# A helical minibinder against a ubiquitin-like domain

The starting design is a 94-residue minibinder that rests three helices against its target, a ubiquitin-like domain-containing protein. The structures and binding effects described here are plausible, but all are computed rather than measured.

Target sequence: MFEEDEFDEDLEDVAEKTPSISAKTPIPPPVVKGKKINLFFMSTIGPGEKKEKLGINTGNRVGDIKTTVGNLFGLNSPDFHLSYGGVTMDEANPLQDYDVGDGDTVLLIPASTAG

Starting design: SNSYEDLLREMKMITLIRQIFRLNGLLEGLSEEEERLFEELLRKYVKMFRRFRKRQRKEGKSEEELKRELNEEMNKLAFDMADEFERKVKELRQ

Computed backbone of the complex, before any changes:
């Protein structure tokens, strides 16, 4: 049973999934070397258009970017894909495998019939 | 109160902050002092979010509206933390 502010004893189940607050470990390194760019992400899902700017080293995997962008937009990762220039990006690839440039816009598009 | 959901929201915030920092390269090559700064700021910003959540006015709002407000504040605080961290690291390295 959880308490609001001062109580940590019943956090074991959540603690297995709680990310570390330490900066020393275990933050995964970038997949490959890349360069830092700023991208705009625009959702085509839900009410109104939302646009978020995110600074990204292009060596990061699309899947990691997708998870982060999902959190920013309040979307579950499996419910959308990232699209650039009409191409749905593969989650396993580093961002730099695509021709994204600084200041470009990437779209969040529905994953099939989700909705 | 639903303290389990509140804990999950704080974990989501910590995850989001680490994801933003990782993607930006802000956690690479940190000194011990800079690592302590990250941890200090993380605690500070999680406390700010917790305070916002506890003071959130719920009357007349749907559950969807309440979740949207929390997500918007979480995002704002995460970006604010990244800005503050970047500024302070630059000061430390000069």
């Amino acid at each position: 049973m959880f308490e609001e502010d001062e109580f940590d004893e019943d956090l074991e189940d959540v603690a297995e999934k709680t990310p570390s607050i330490s900066a020393k470990t275990p933050i995964p390194p970038p997949v490959v070397k890349g360069k830092k760019i700023n991208l705009f992400f625009m959702s085509t899902i839900g009410p109104g258009e939302k646009k978020e700017k995110l600074g990204i080293n292009t060596g990061n995997r699309v899947g990691d970017i997708k998870t982060t962008v999902g959190n920013l937009f309040g979307l579950n990762s499996p419910d959308f894909h990232l699209s650039y220039g009409g191409v749905t990006m593969d989650e396993a690839n580093p961002l730099q495998d695509y021709d994204v440039g600084d200041g470009d816009t990437v779209l969040l598009i529905p994953a099939s019939t989700a909705g | 109160s639903n303290s389990y959901e509140d804990l999950l929201r704080e974990m989501k915030m910590i995850t989001l902050i680490r994801q933003i920092f990782r993607l930006n390269g802000l956690l690479e090559g940190l000194s011990e002092e800079e690592e302590r700064l990250f941890e200090e700021l993380l605690r500070k910003y999680v406390k700010m979010f917790r305070r916002f959540r506890k003071r959130q006015r719920k009357e007349g709002k749907s559950e969807e509206e309440l979740k949207r407000e929390l997500n918007e504040e979480m995002n704002k605080l995460a970006f604010d933390m990244a800005d503050e961290f970047e500024r302070k690291v630059k000061e430390l390295r000069q």

Helix 1 lays L16, Q19 and L23 along a target helix that includes T68, N71 and L72. Helix 2 meets the target loop around I21 and S22. On helix 3, F79 covers target L54 and L72, while E86 forms a salt bridge with target K36.

Each round edits the template, meaning the best design so far. Residues belong to the binder unless marked as the target's.

## The target's loop and strand edge

Round 1 tries E35G, which ranks about level with the start, so the template stays. On helix 2, glutamate leans against target A23 and K24. Glycine gives that up and the binder shifts, suggesting that these contacts are dispensable.

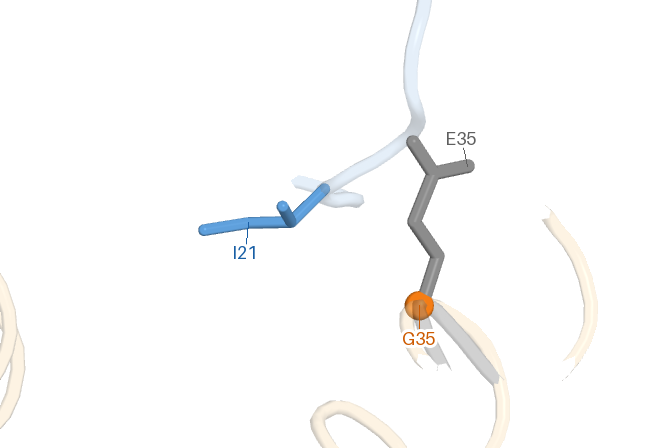
E35G near target I21, with the old binder overlaid on the new pose, the old side chain gray, the new residue orange and the target blue. Only one of the repeated predictions is pictured each time, with dashes for its possible hydrogen bonds; the text goes by what most predictions agree on, which may be fewer bonds.

In round 2, N24A is predicted to stabilize the complex and joins the template. This helix 1 asparagine hydrogen-bonds to K36 and the G55 backbone on the target's strands, whereas alanine only grazes them. Burying a polar group means stripping away its water, and those bonds may not repay the cost.

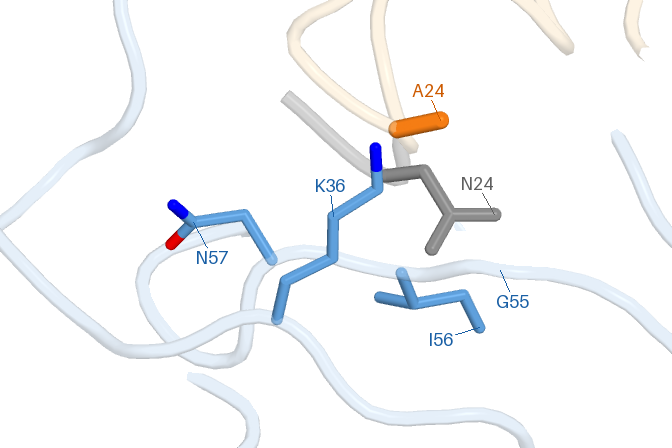
N24A beside target K36, G55, I56 and N57.

Round 3 combines R18S, R22Q and A24D, and ranks far worse. In the template, R18 bonds to the backbone of target S22, and R22 pairs with target D64. The variant has no reliable placement, so its contacts cannot explain the drop, though making helix 1 more negative may suit this acidic target poorly.

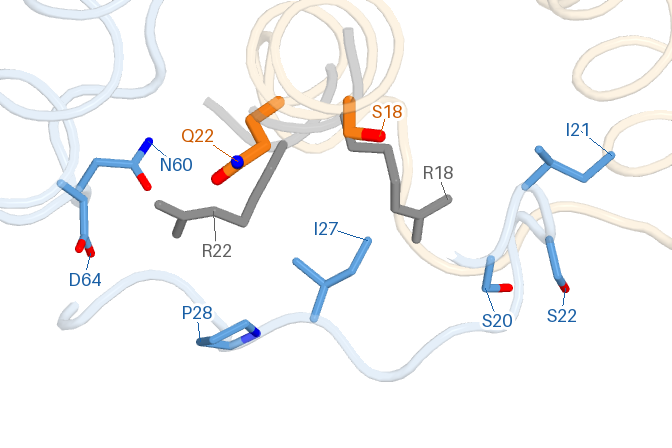
R22Q and R18S overlaid on the earlier pose, near target S22, I27, P28 and D64.

R18Y and E39D, in round 4, leave the ranking about unchanged and are not kept. Tyrosine loses arginine's bond to target S22, while aspartate on helix 2 gains hydrogen bonds to target S20, S22 and the I21 backbone. Loss and gain may cancel.

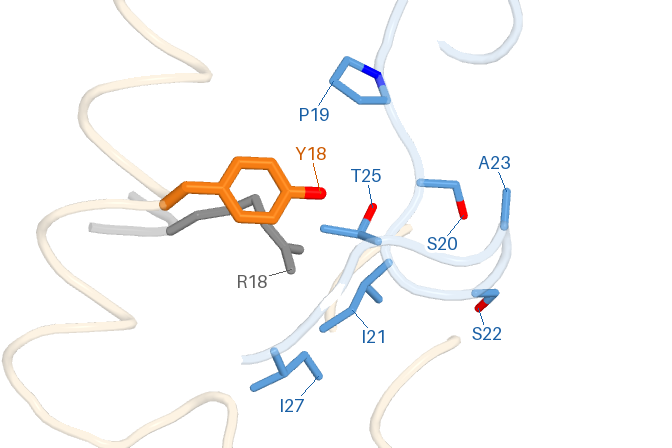
R18Y beside target P19, S20, I21 and S22.

Round 5 pairs E35D with E39L and underperforms in silico. The two glutamates lie against target S22, A23 and K24, and neither replacement holds a lasting contact. R18 and F38 also lose contacts there, so the grip on this loop probably loosens as a whole.

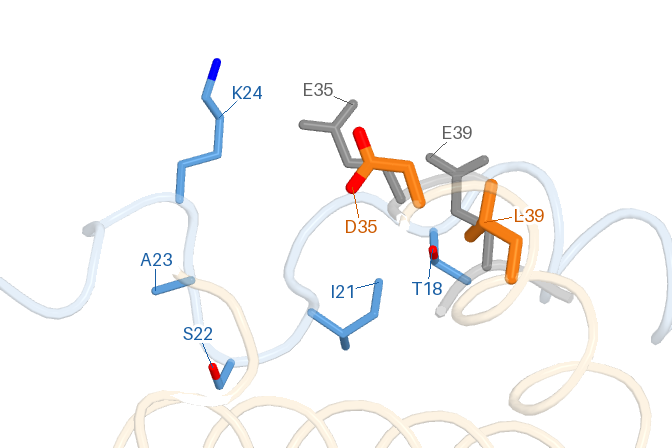
E39L and E35D near target I21, S22, A23 and K24.

## Around the target helix

With L23Q and F79K, round 6 is far less likely to bind, by the model. Glutamine stays against target I65 and T68 and adds hydrogen bonds, while lysine trades packing on target L54 and L72 for a salt bridge to target E52. Polar contacts seem a poor substitute for hydrophobic ones here, although neither edit is tested alone.

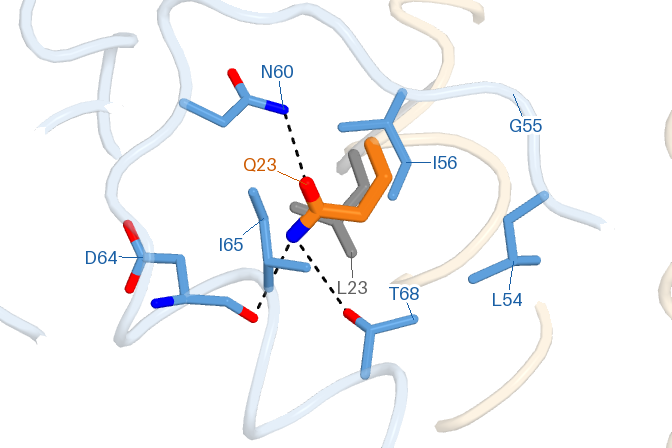
L23Q among target N60, D64, I65 and T68.

Round 7 brings E39D, V46L and N71Q, which together rank better and become the template. On helix 3, the longer glutamine keeps the bond to the backbone of target L72 and also reaches that of target N71. D39 has no steady partner in the shifted pose, and L46, like valine, only brushes target L11. Glutamine's reach is a plausible cause, but it is not isolated.

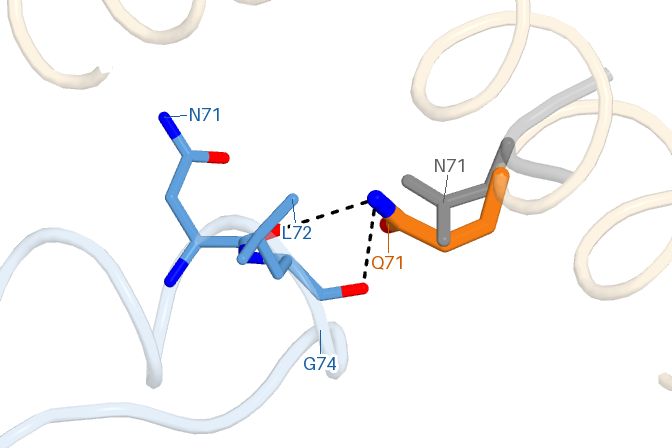
The binder's N71Q beside target N71, L72 and G74.

In round 8, R50K and N75D are predicted to destabilize the complex severely. The template's R50 pairs with target D10, and N75 hydrogen-bonds to target E52 and the L72 backbone. Aspartate cannot donate those bonds and could repel the glutamate, but with no dependable pose this remains a guess.

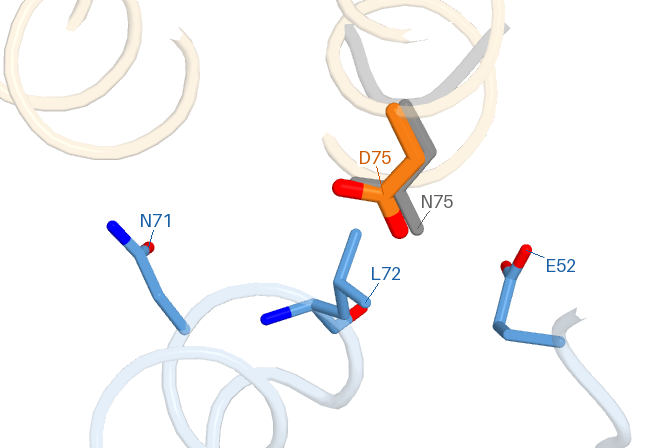
N75D overlaid on the earlier pose, near target E52, N71 and L72.

Round 9, I14V with R22F, performs about the same in silico, and the template stands. Both helix 1 positions go from glancing contact to closer packing, valine on target I21 and phenylalanine on target I27 and P28. Extra hydrophobic contact with this loop apparently adds little.

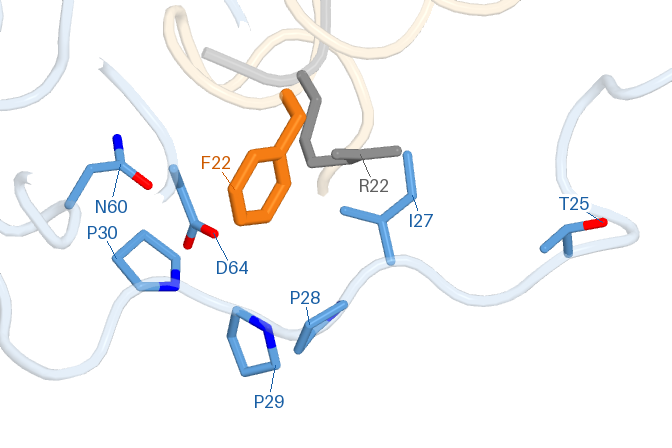
R22F near target I27, P28, N60 and D64.

L16F, alone in round 10, ranks far worse. The ring meets target N71 and L72 just as leucine does, but the binder moves. Helix 3 loses the bonds from Q71 to target L72 and from N75 to target E52, along with F79's packing on target L54. The extra bulk probably pries these neighbors away.

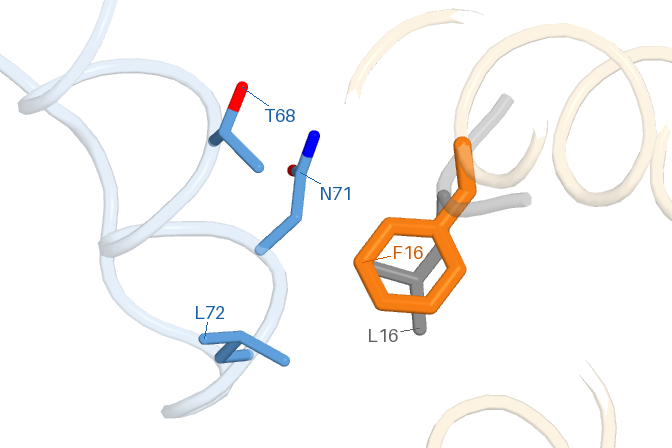
L16F against target T68, N71 and L72.

Round 11 makes R18Y and M74Q, outperforms the template in silico and replaces it. Tyrosine only skims target I21, where arginine packs. On helix 3, glutamine turns methionine's faint contact with target N71 into a hydrogen bond, and K12's backbone bonds to the same residue as the pose adjusts. That polar pairing may explain the gain, though the edits share the credit.

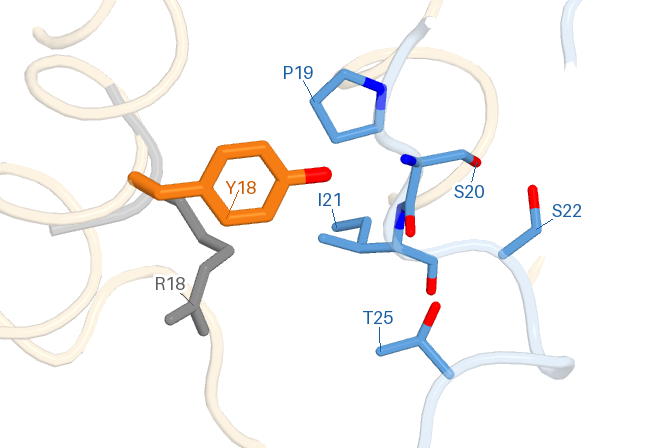
R18Y alongside target P19, S20, I21 and S22.

For round 12, L16F and N75Q make binding far less likely, by the model. Both residues still touch target L72, but position 75 loses its bond to target E52, and K12 lets go of target N71. As in round 10, the ring may be too large, so glutamine's own effect is unclear.

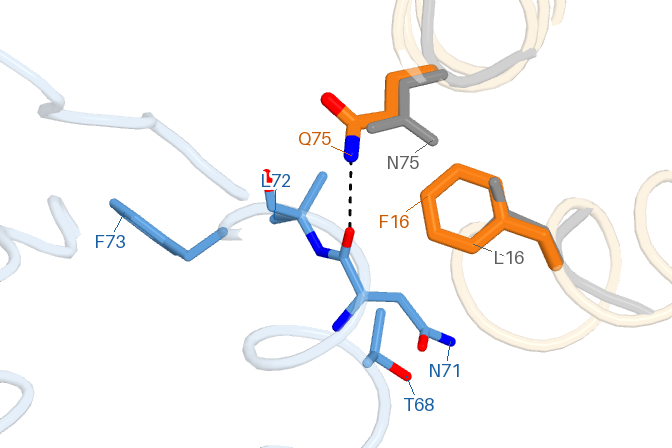
N75Q and L16F near target T68, N71, L72 and F73, with the old binder overlaid on the new pose.

## Helix 2 and the serine loop

Round 13 tests E35M and D39E, with no clear change in rank, and neither is kept. E35's packing on target I21 and S22 and D39's hydrogen bonds to target S20 and S22 give way to light contact with target I21. This edge seems to tolerate some substitutions.

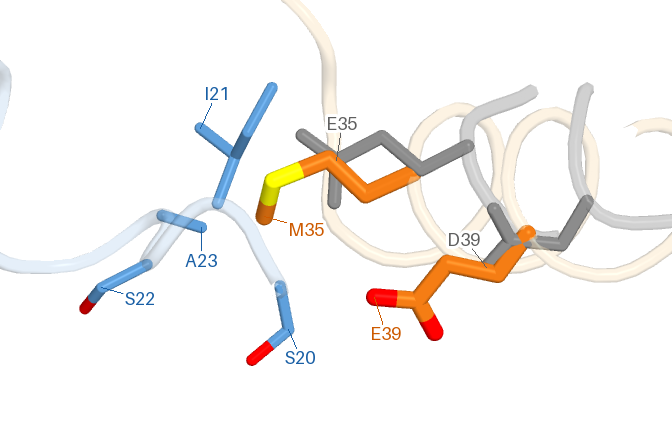
D39E and E35M beside target S20, I21, S22 and A23.

## The face of helix 1

I14Y, Q19Y and L23Q underperform badly in silico in round 14. In the template, I14 rests on target P19, Q19 bonds to target N71, and L23 nestles against target I65 and T68. No trustworthy pose emerges to explain the result, though L23Q also features in round 6's large drop.

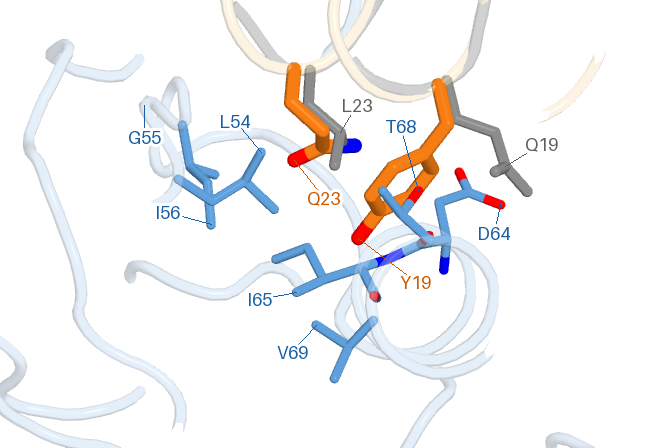
L23Q and Q19Y overlaid on the earlier pose, near target L54, D64, I65 and T68.

Round 15 introduces L23Y, R68E and Q71R, and is predicted to destabilize the complex greatly. Tyrosine keeps the backbone bond to target N57 but loses leucine's contact with target I65. On helix 3, position 68 hardly engages either way, while R71 drops the bond to target N71 and brings a positive charge near target K50. Poor fit and repulsion could both contribute.

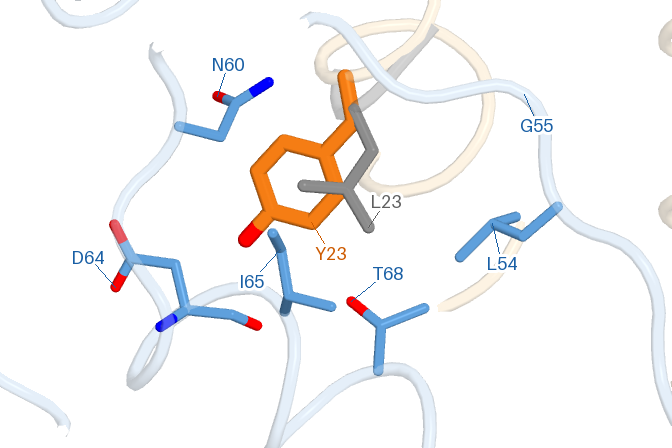
L23Y among target N60, D64, I65 and T68.

Round 16's K12N, Q19Y and R22W rank far worse. Asparagine still bonds to target N71, and tryptophan packs against target P28, P29 and D64, where arginine makes little contact. Tyrosine stays on target T68 but lacks Q19's hydrogen bond to target N71, a loss that may outweigh the additions.

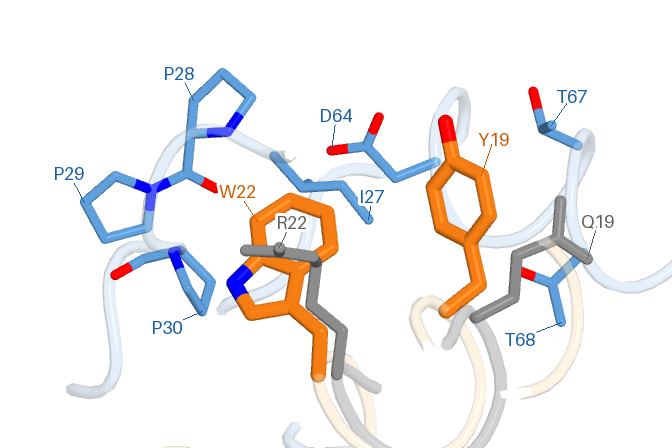
R22W and Q19Y near target P28, P29, D64, T67 and T68.

In round 17, I20H leaves the design far less likely to bind, by the model. Isoleucine sits lightly by target L54 and T68. Histidine presses closer to that leucine, the binder shifts, and K12 and I14 lose target N71 and P19 respectively. A polar ring probably fits this spot poorly.

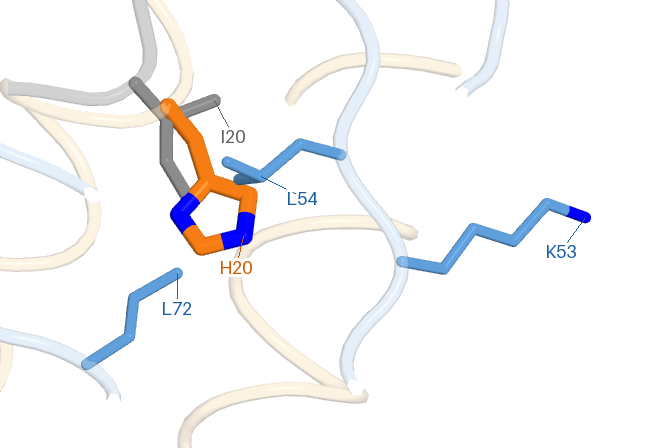
I20H near target K53, L54 and L72, with the old binder overlaid on the new pose.

Round 18 applies K12E and Q74M and ranks worse. Both positions lose their hydrogen bonds to target N71, and L16 slips off it too. This supports a role for the contacts around that asparagine, without separating the two edits.

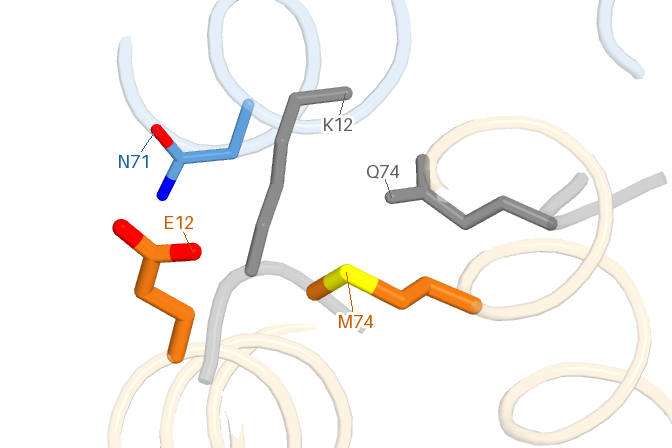
K12E and Q74M around target N71.

## What this target wants

The best design is the template from round 11, which ranks far better than the start and carries R18Y, N24A, E39D, V46L, N71Q and M74Q.

Final design: SNSYEDLLREMKMITLIYQIFRLAGLLEGLSEEEERLFDELLRKYLKMFRRFRKRQRKEGKSEEELKRELQEEQNKLAFDMADEFERKVKELRQ

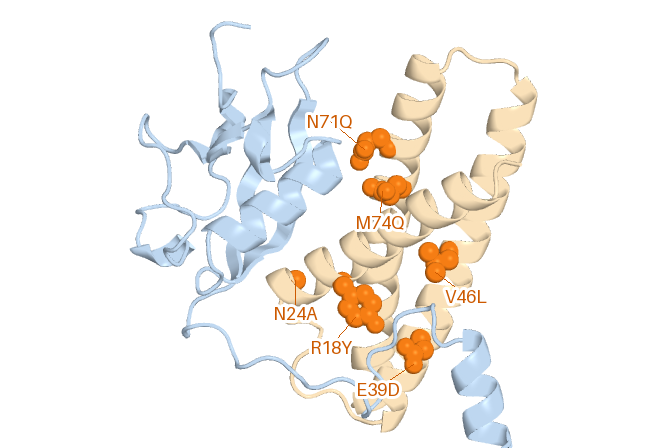
The final complex, with the target pale blue, the binder pale orange and side chains that differ from the start as orange spheres.

The predictions favor a hydrophobic center of modest bulk: leucines at 16 and 23 against the target helix, isoleucine at 20, and F79 over target L54 and L72. Beside the strands, they prefer alanine to asparagine at 24, the only gain traced to a single edit.

Around that center, they favor neutral amides, with Q19, Q71, Q74 and N75 hydrogen-bonding to target N71, L72 and E52, though this evidence comes from combined edits. Loop-facing positions 18, 35 and 39 look more forgiving, provided they do not all lose contact together.

The clearest things to avoid are phenylalanine at 16 and histidine at 20, each predicted to be very costly alone. Combined edits also cast doubt on glutamine or tyrosine at 23, tyrosine at 19, lysine at 79, and like charges near target K50 or E52. New contacts are no guarantee of better predicted binding, especially when they displace those around the target helix.